# Designing a minibinder for NADH-quinone oxidoreductase

The target was NADH-quinone oxidoreductase from *Novimethylophilus kurashikiensis*, possibly a single domain of it.

Target sequence: MPKGRGLNDSVKEQLLVPAPHPATPILNPSTGTHEFGRFPEINSRHVKFPAGPIVLRHGQHRGPNSGFGLVHIWKEHFPVHDSVDQASSHVIGFIQNILRPGSKIHYESELGRRANRPLVWRNREGTAILELREDTDGPVYSIVTAFRSRGPVGFQIGSL

Starting binder: MTEAEAKSQLQWLLGYRAALEAGASSRDAQDYGEYPKSMRELNRLIRIIYRRYLRLRRERRRRQQ

Here is the predicted structure of the unmutated complex.
Amino acid sequence: MPKGRGLNDSVKEQLLVPAPHPATPILNPSTGTHEFGRFPEINSRHVKFPAGPIVLRHGQHRGPNSGFGLVHIWKEHFPVHDSVDQASSHVIGFIQNILRPGSKIHYESELGRRANRPLVWRNREGTAILELREDTDGPVYSIVTAFRSRGPVGFQIGSL
Amino acid sequence: MTEAEAKSQLQWLLGYRAALEAGASSRDAQDYGEYPKSMRELNRLIRIIYRRYLRLRRERRRRQQ
């Protein structure tokens, strides 16, 4: 049995629930890791994207069309769920379905204000918008949002 | 500082520690606030705020007797 850590002195500590931090990575239950997919290296005349893992963070929802990650996807696109725990299971499954191998990678090539945001589209599932971030351990693609969609935007630049 | 403010600050610091323990990058986390640079400093700050919270709670309870 693992021993408790942190403030373990009393029942009072049990009432102090940590506030989830936006950068907290979400565990992928299918793999037991934080990896929800793997973005390939793309090196074309128009765009360059390094290879790296795709991760879901707890995120934050600052308002309509403002936020990122699990909480933002929940509040923006799946608000019927009453709790983050209930929403987490549904959102994770939805993301897993979009990020399956063979899903198409698109890039919105027009005057995009978000040059570091490729998207993944899967027919009959939806779209996940990613953001390339440079982390200490290398490039990482953080999921910004995901939603049902009938078709992709932009141009195909690759596939998962 | 009020009891509620101390509780909120403590819950935030505990959340940051939990994020680091779950694998969040400290560099990435700095985009969302000003945080202690090391786990040692983080744990020290948590202890300080926790003691402050407990003191404020005891003072409230005495006033309610």

Every structure and binding change described here was predicted by computer, not observed in an experiment.

## The aromatic contacts

The first candidate paired Y16S with Y50H, and the prediction flagged a large possible affinity loss. The binder's Y16, in helix 1, had rested against target H21, and its Y50, in helix 3, against target L16. The variant could not be placed reliably. Lost ring surface may explain this, though the two mutations were not separated.

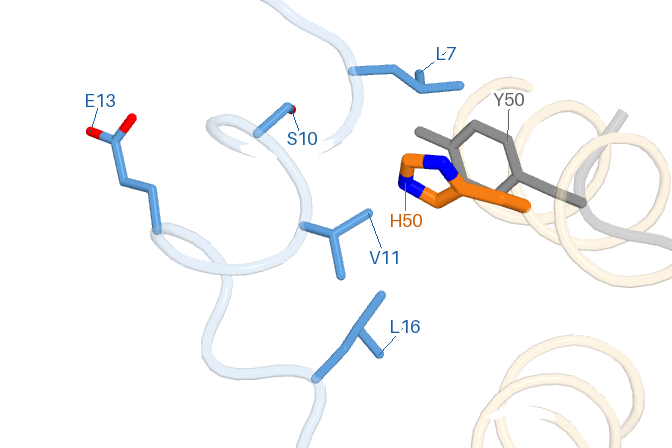
Y50H near target E13 and L16, with the old side chain gray, the new one orange and target residues blue. Only one of the repeated predictions is pictured each time, with dashes for its possible hydrogen bonds; the discussion ignores those that don't recur across predictions.

With Y32N, predicted engagement with the target faded. This helix 2 tyrosine had touched target H21, P22, Q60 and F68. A small, polar asparagine probably could not cover that patch, and the binding pose became uncertain.

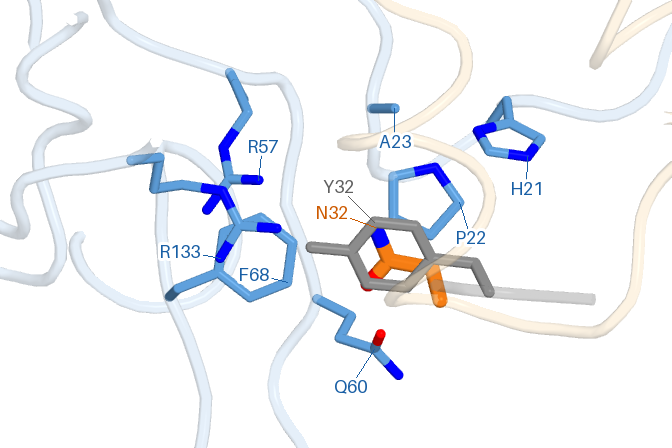
Y32N near target H21, P22, Q60 and F68.

After Y50L, predicted affinity stayed about level with the running best, still the starting design. Leucine gave up the contact with target L16, and binder Y35 stopped packing against target H21. The ring at position 50 therefore seemed dispensable, which suggests Y16S mattered in the first candidate.

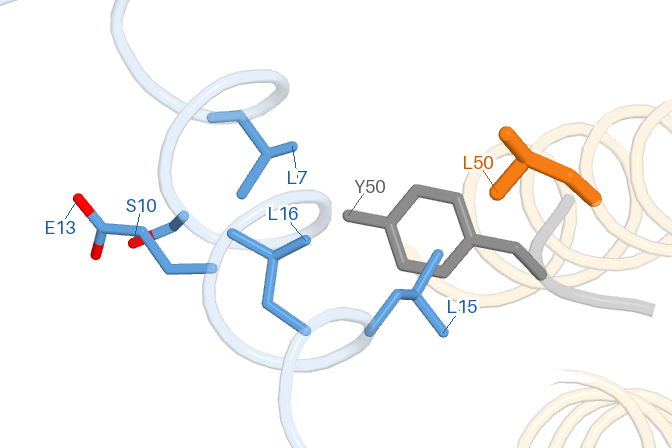
Y50L near target L15 and L16.

## Helix 1 and the following loop

L14K with R61Q was flagged for a large predicted affinity loss. Binder L14 had lain against target P18, while R61, in helix 3, sat near the like-charged target K12. No dependable pose emerged. Putting a charge on a nonpolar contact plausibly cost more than easing the repulsion could repay.

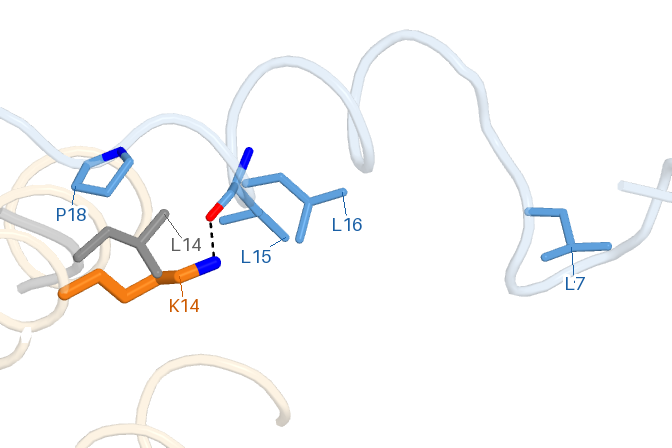
L14K near target L16 and P18.

The variant carrying L10D and L14Q was predicted to engage more weakly. The two helix 1 leucines had covered target L16 and P18, surfaces that offer polar side chains little in return for shedding water. That may be why the complex became uncertain, although neither mutation was tested alone.

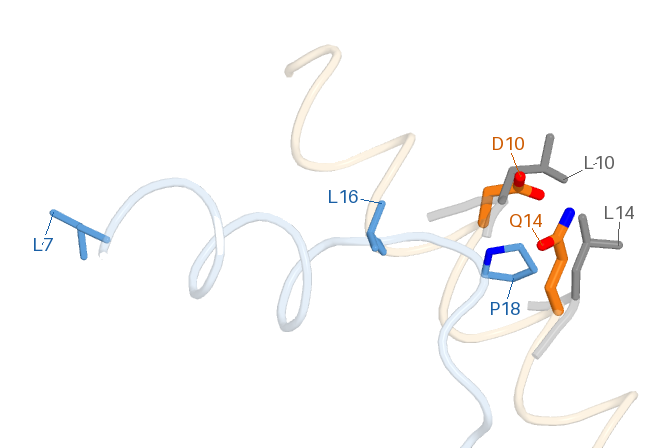
L10D and L14Q near target L16 and P18.

Computed affinity fell far below the running best with G23I. This loop glycine had only grazed target P25, and the variant found no convincing placement. Branched isoleucine may have crowded the target or resisted a turn that glycine makes easily.

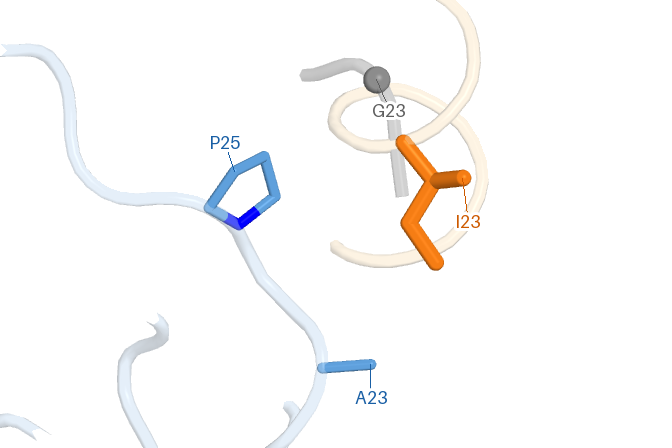
G23I near target A23 and P25, with the variant overlaid on the earlier pose.

L10Q with S25P drew a flag for a steep predicted loss. Binder L10 had met target L16, and S25, in the loop, had met target D135. The pose was unresolved. Glutamine makes a nonpolar contact polar, while proline removes a hydroxyl and constrains the backbone, so either could have hurt.

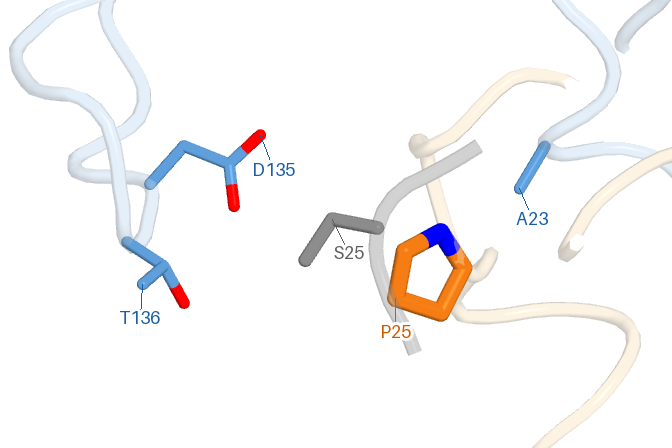
S25P near target D135, with the variant overlaid on the earlier pose.

With K7E and A22I, both in helix 1, modelled engagement faded sharply. Binder K7 had no lasting partner on the target, whereas A22 sat against target P25. Isoleucine may have been too bulky there, but without a trustworthy pose or separate tests, the charge reversal remained a suspect too.

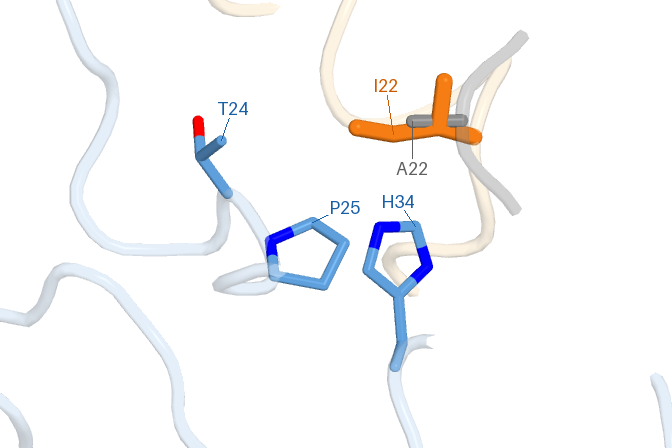
A22I near target T24, P25 and H34.

## Charged positions and helix 1 contacts

R57V left predicted affinity close to that of the running best and was not kept. The binder's R57, in helix 3, had leaned against target K12 despite their shared positive charge. Valine made no lasting contact, so lost packing and relieved repulsion may have cancelled.

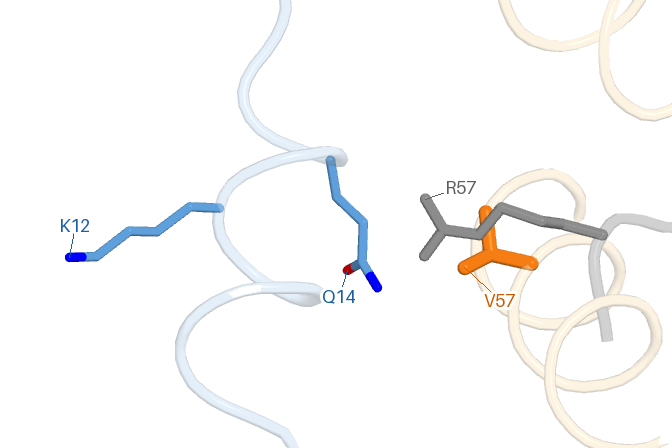
Binder R57V near target K12 and Q14.

R27G was flagged for a large predicted drop in affinity. Binder R27 had no consistent target contact, so the contacts did not explain the result. Glycine may have destabilized helix 2, and the variant's position on the target was unclear.

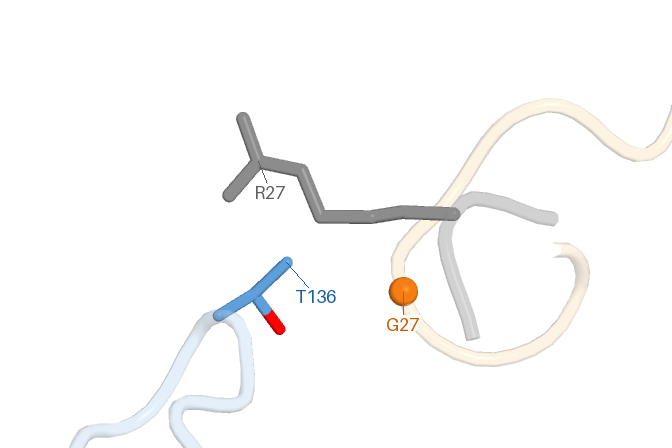
R27G near target T136.

The D28N variant's computed engagement weakened greatly. D28, in helix 2, had formed salt bridges with target R57 and R133. Asparagine is almost the same size but neutral, so the loss of a reliable pose pointed to a need for negative charge.

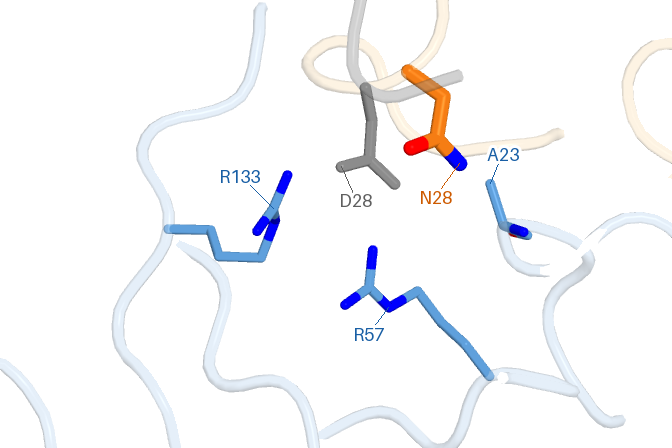
D28N near target R57 and R133, with the variant overlaid on the earlier pose.

Following Q11M and A19V, predicted affinity dropped far below the running best. Binder Q11 had hydrogen-bonded to the backbone of target V17, and its own backbone to that of target A19. The binder's A19 had nestled against target H21 and T24. Methionine cannot replace the side-chain bond, and valine needs more room. Either might explain the unsettled pose.

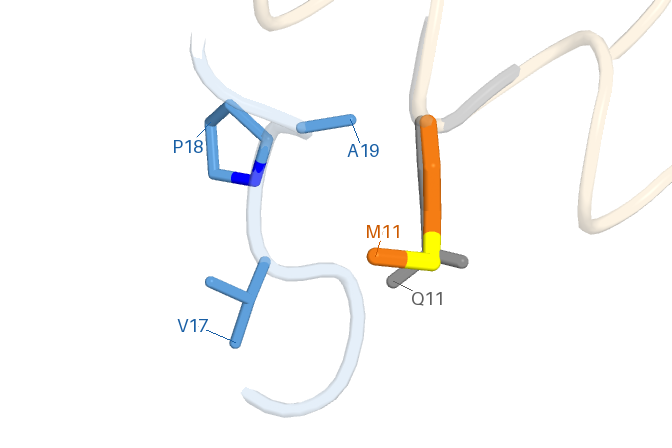
Q11M near target V17, P18 and A19, with the variant overlaid on the earlier pose.

L14F with R57W raised a flag for a possible loss of predicted affinity. Large rings replaced the binder side chains facing target P18 and K12, and no clear pose resulted. Position 57 had tolerated valine, but that said little about tryptophan, so either ring could have fitted poorly.

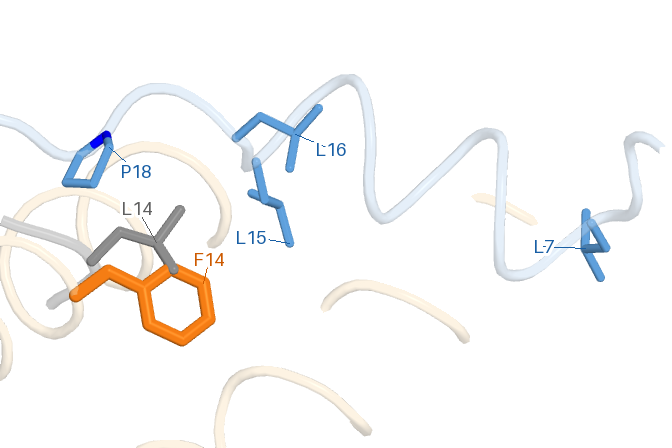
L14F near target L16 and P18.

## Around target H21 and R133

With A29L, predicted engagement intensified greatly, and this candidate became the running best. The helix 2 alanine had only brushed target H21 and A23, whereas leucine settled against both, probably filling spare space. The gain came even though binder Y32 lost touch with target F68, and Y35 lost its hydrogen bond and packing with H21.

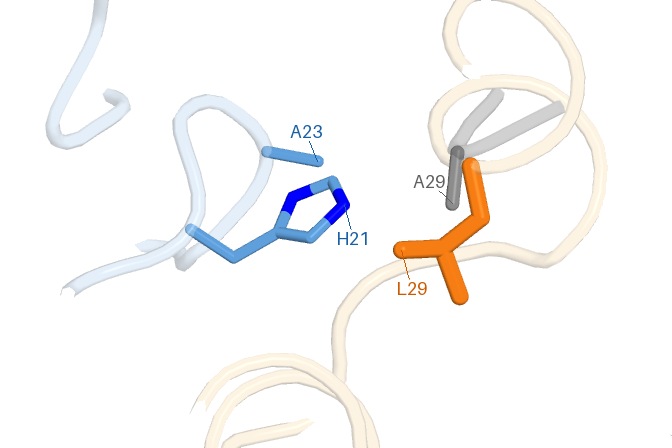
A29L near target H21 and A23.

Adding A19D and S25H lowered predicted affinity steeply against the new running best. Binder A19 had fitted against target H21 and T24, and S25 by now hydrogen-bonded to target D135. The variant had no credible pose. Both replacements were larger, so crowding was plausible, as was the cost of burying aspartate.

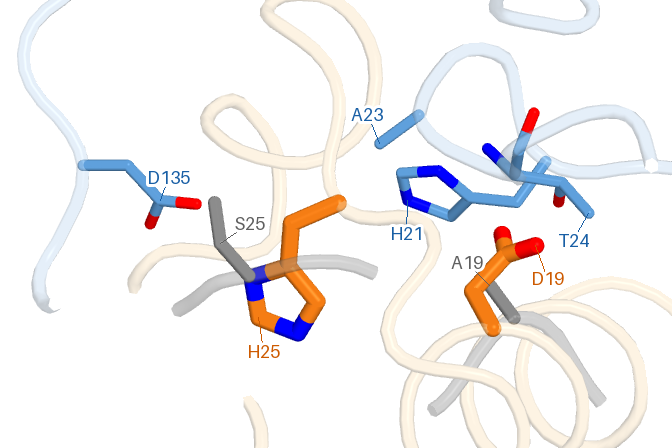
A19D and S25H near target H21, T24 and D135, with the variant overlaid on the earlier pose.

A18Q with D31E was flagged for a predicted affinity gain, and both were carried forward. In helix 1, Q18 reached target P18, which alanine had not steadily touched. In helix 2, the longer E31 kept the salt bridge to target R133. The new contact, a better-placed charge or both could have helped.

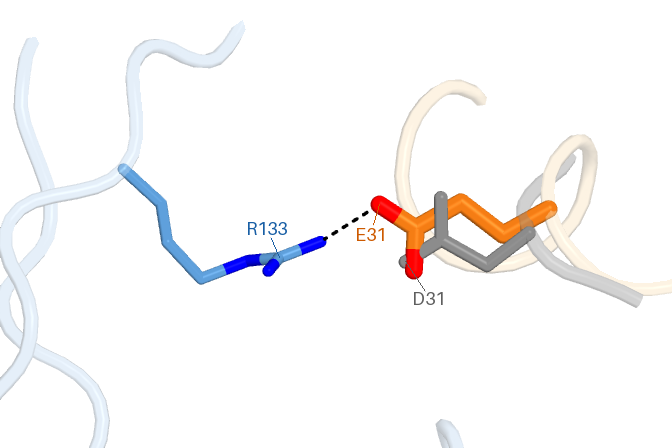
D31E near target R133.

With A24V and Y32F, modelled engagement fell away sharply. Binder V24, in the loop, still touched target A23, while F32 kept H21 and P22 and added Q60 and F68. Elsewhere, however, binder A19 lost target T24, and A22 lost target P25. Binder D28 lost its bridge to target R57 and came near the like-charged D135. The binder seemed to have shifted, though neither mutation could be singled out.

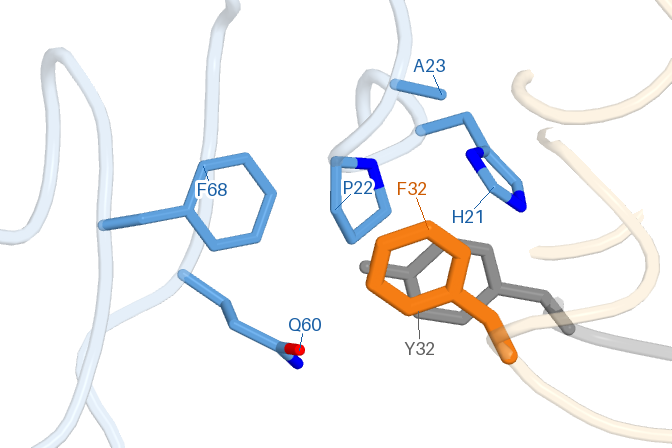
Y32F near target H21, P22, Q60 and F68.

## Beyond the contact surface

Following I48R, predicted affinity rose above the running best, and the mutation was kept. Neither side chain at this helix 3 position held a contact with the target, and binder L29 stopped touching target A23. The contacts did not explain the gain, though arginine may suit a solvent-facing site better.

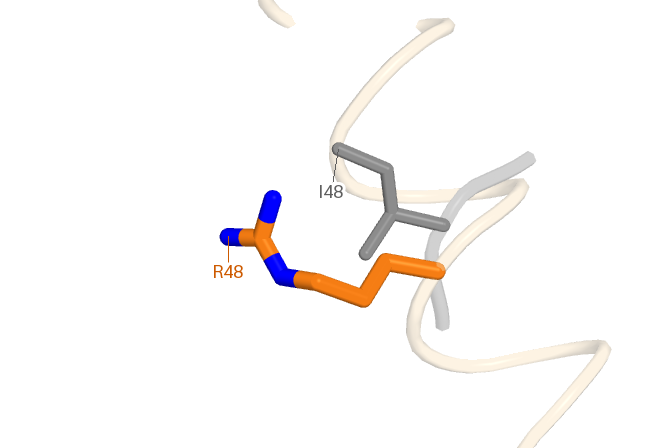
I48R, with no target residue close enough to draw.

E34Y was flagged for a predicted affinity loss. Neither glutamate nor tyrosine at this loop position consistently reached the target, but binder W12 lost its contact with target P22. The effect may have been indirect, through a change in the loop.

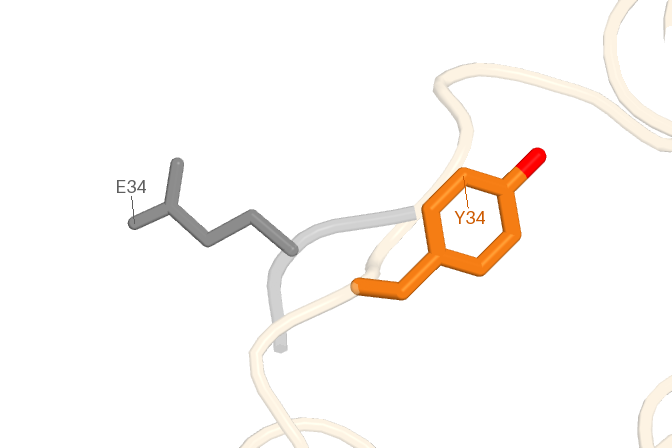
E34Y, with no target residue close enough to draw.

## What this target wants

The best design overall carried A18Q, A29L, D31E and I48R. It had a confidently modelled interface and was predicted to bind far better than the starting design.

Final binder: MTEAEAKSQLQWLLGYRQALEAGASSRDLQEYGEYPKSMRELNRLIRRIYRRYLRLRRERRRRQQ

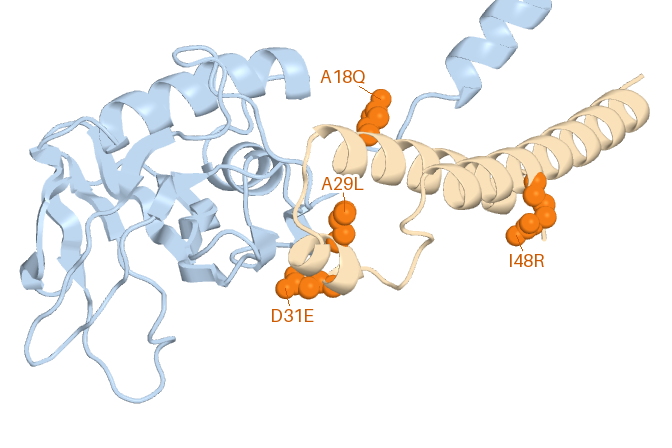
The final complex, with the target pale blue, the binder pale orange and side chains that differ from the start as orange spheres.

The predictions favor nonpolar cover along the target's stretch from L16 to P25. Binder L10 and L14 covered L16 and P18, with Q18 alongside, while W12, Y16, L29 and Y32 gathered around H21. Leucine at position 29 gave the largest gain, and position 32 appeared to need a large side chain.

They also favor acids at binder positions 28 and 31, facing the target's arginines, and hydrogen-bond donors aimed at its backbone. Binder Q11 reached target V17 this way, and in the final complex R27 reached target E134.

The changes to avoid include neutralizing binder D28, shrinking R27 to glycine and putting isoleucine at G23. Polar residues at 10 and 14 and extra bulk at 19, 22, 24 and 25 also looked unfavorable, though they were tested only in paired mutations. Helix 3 was more forgiving, since Y50L and R57V each shed a target contact with little predicted cost.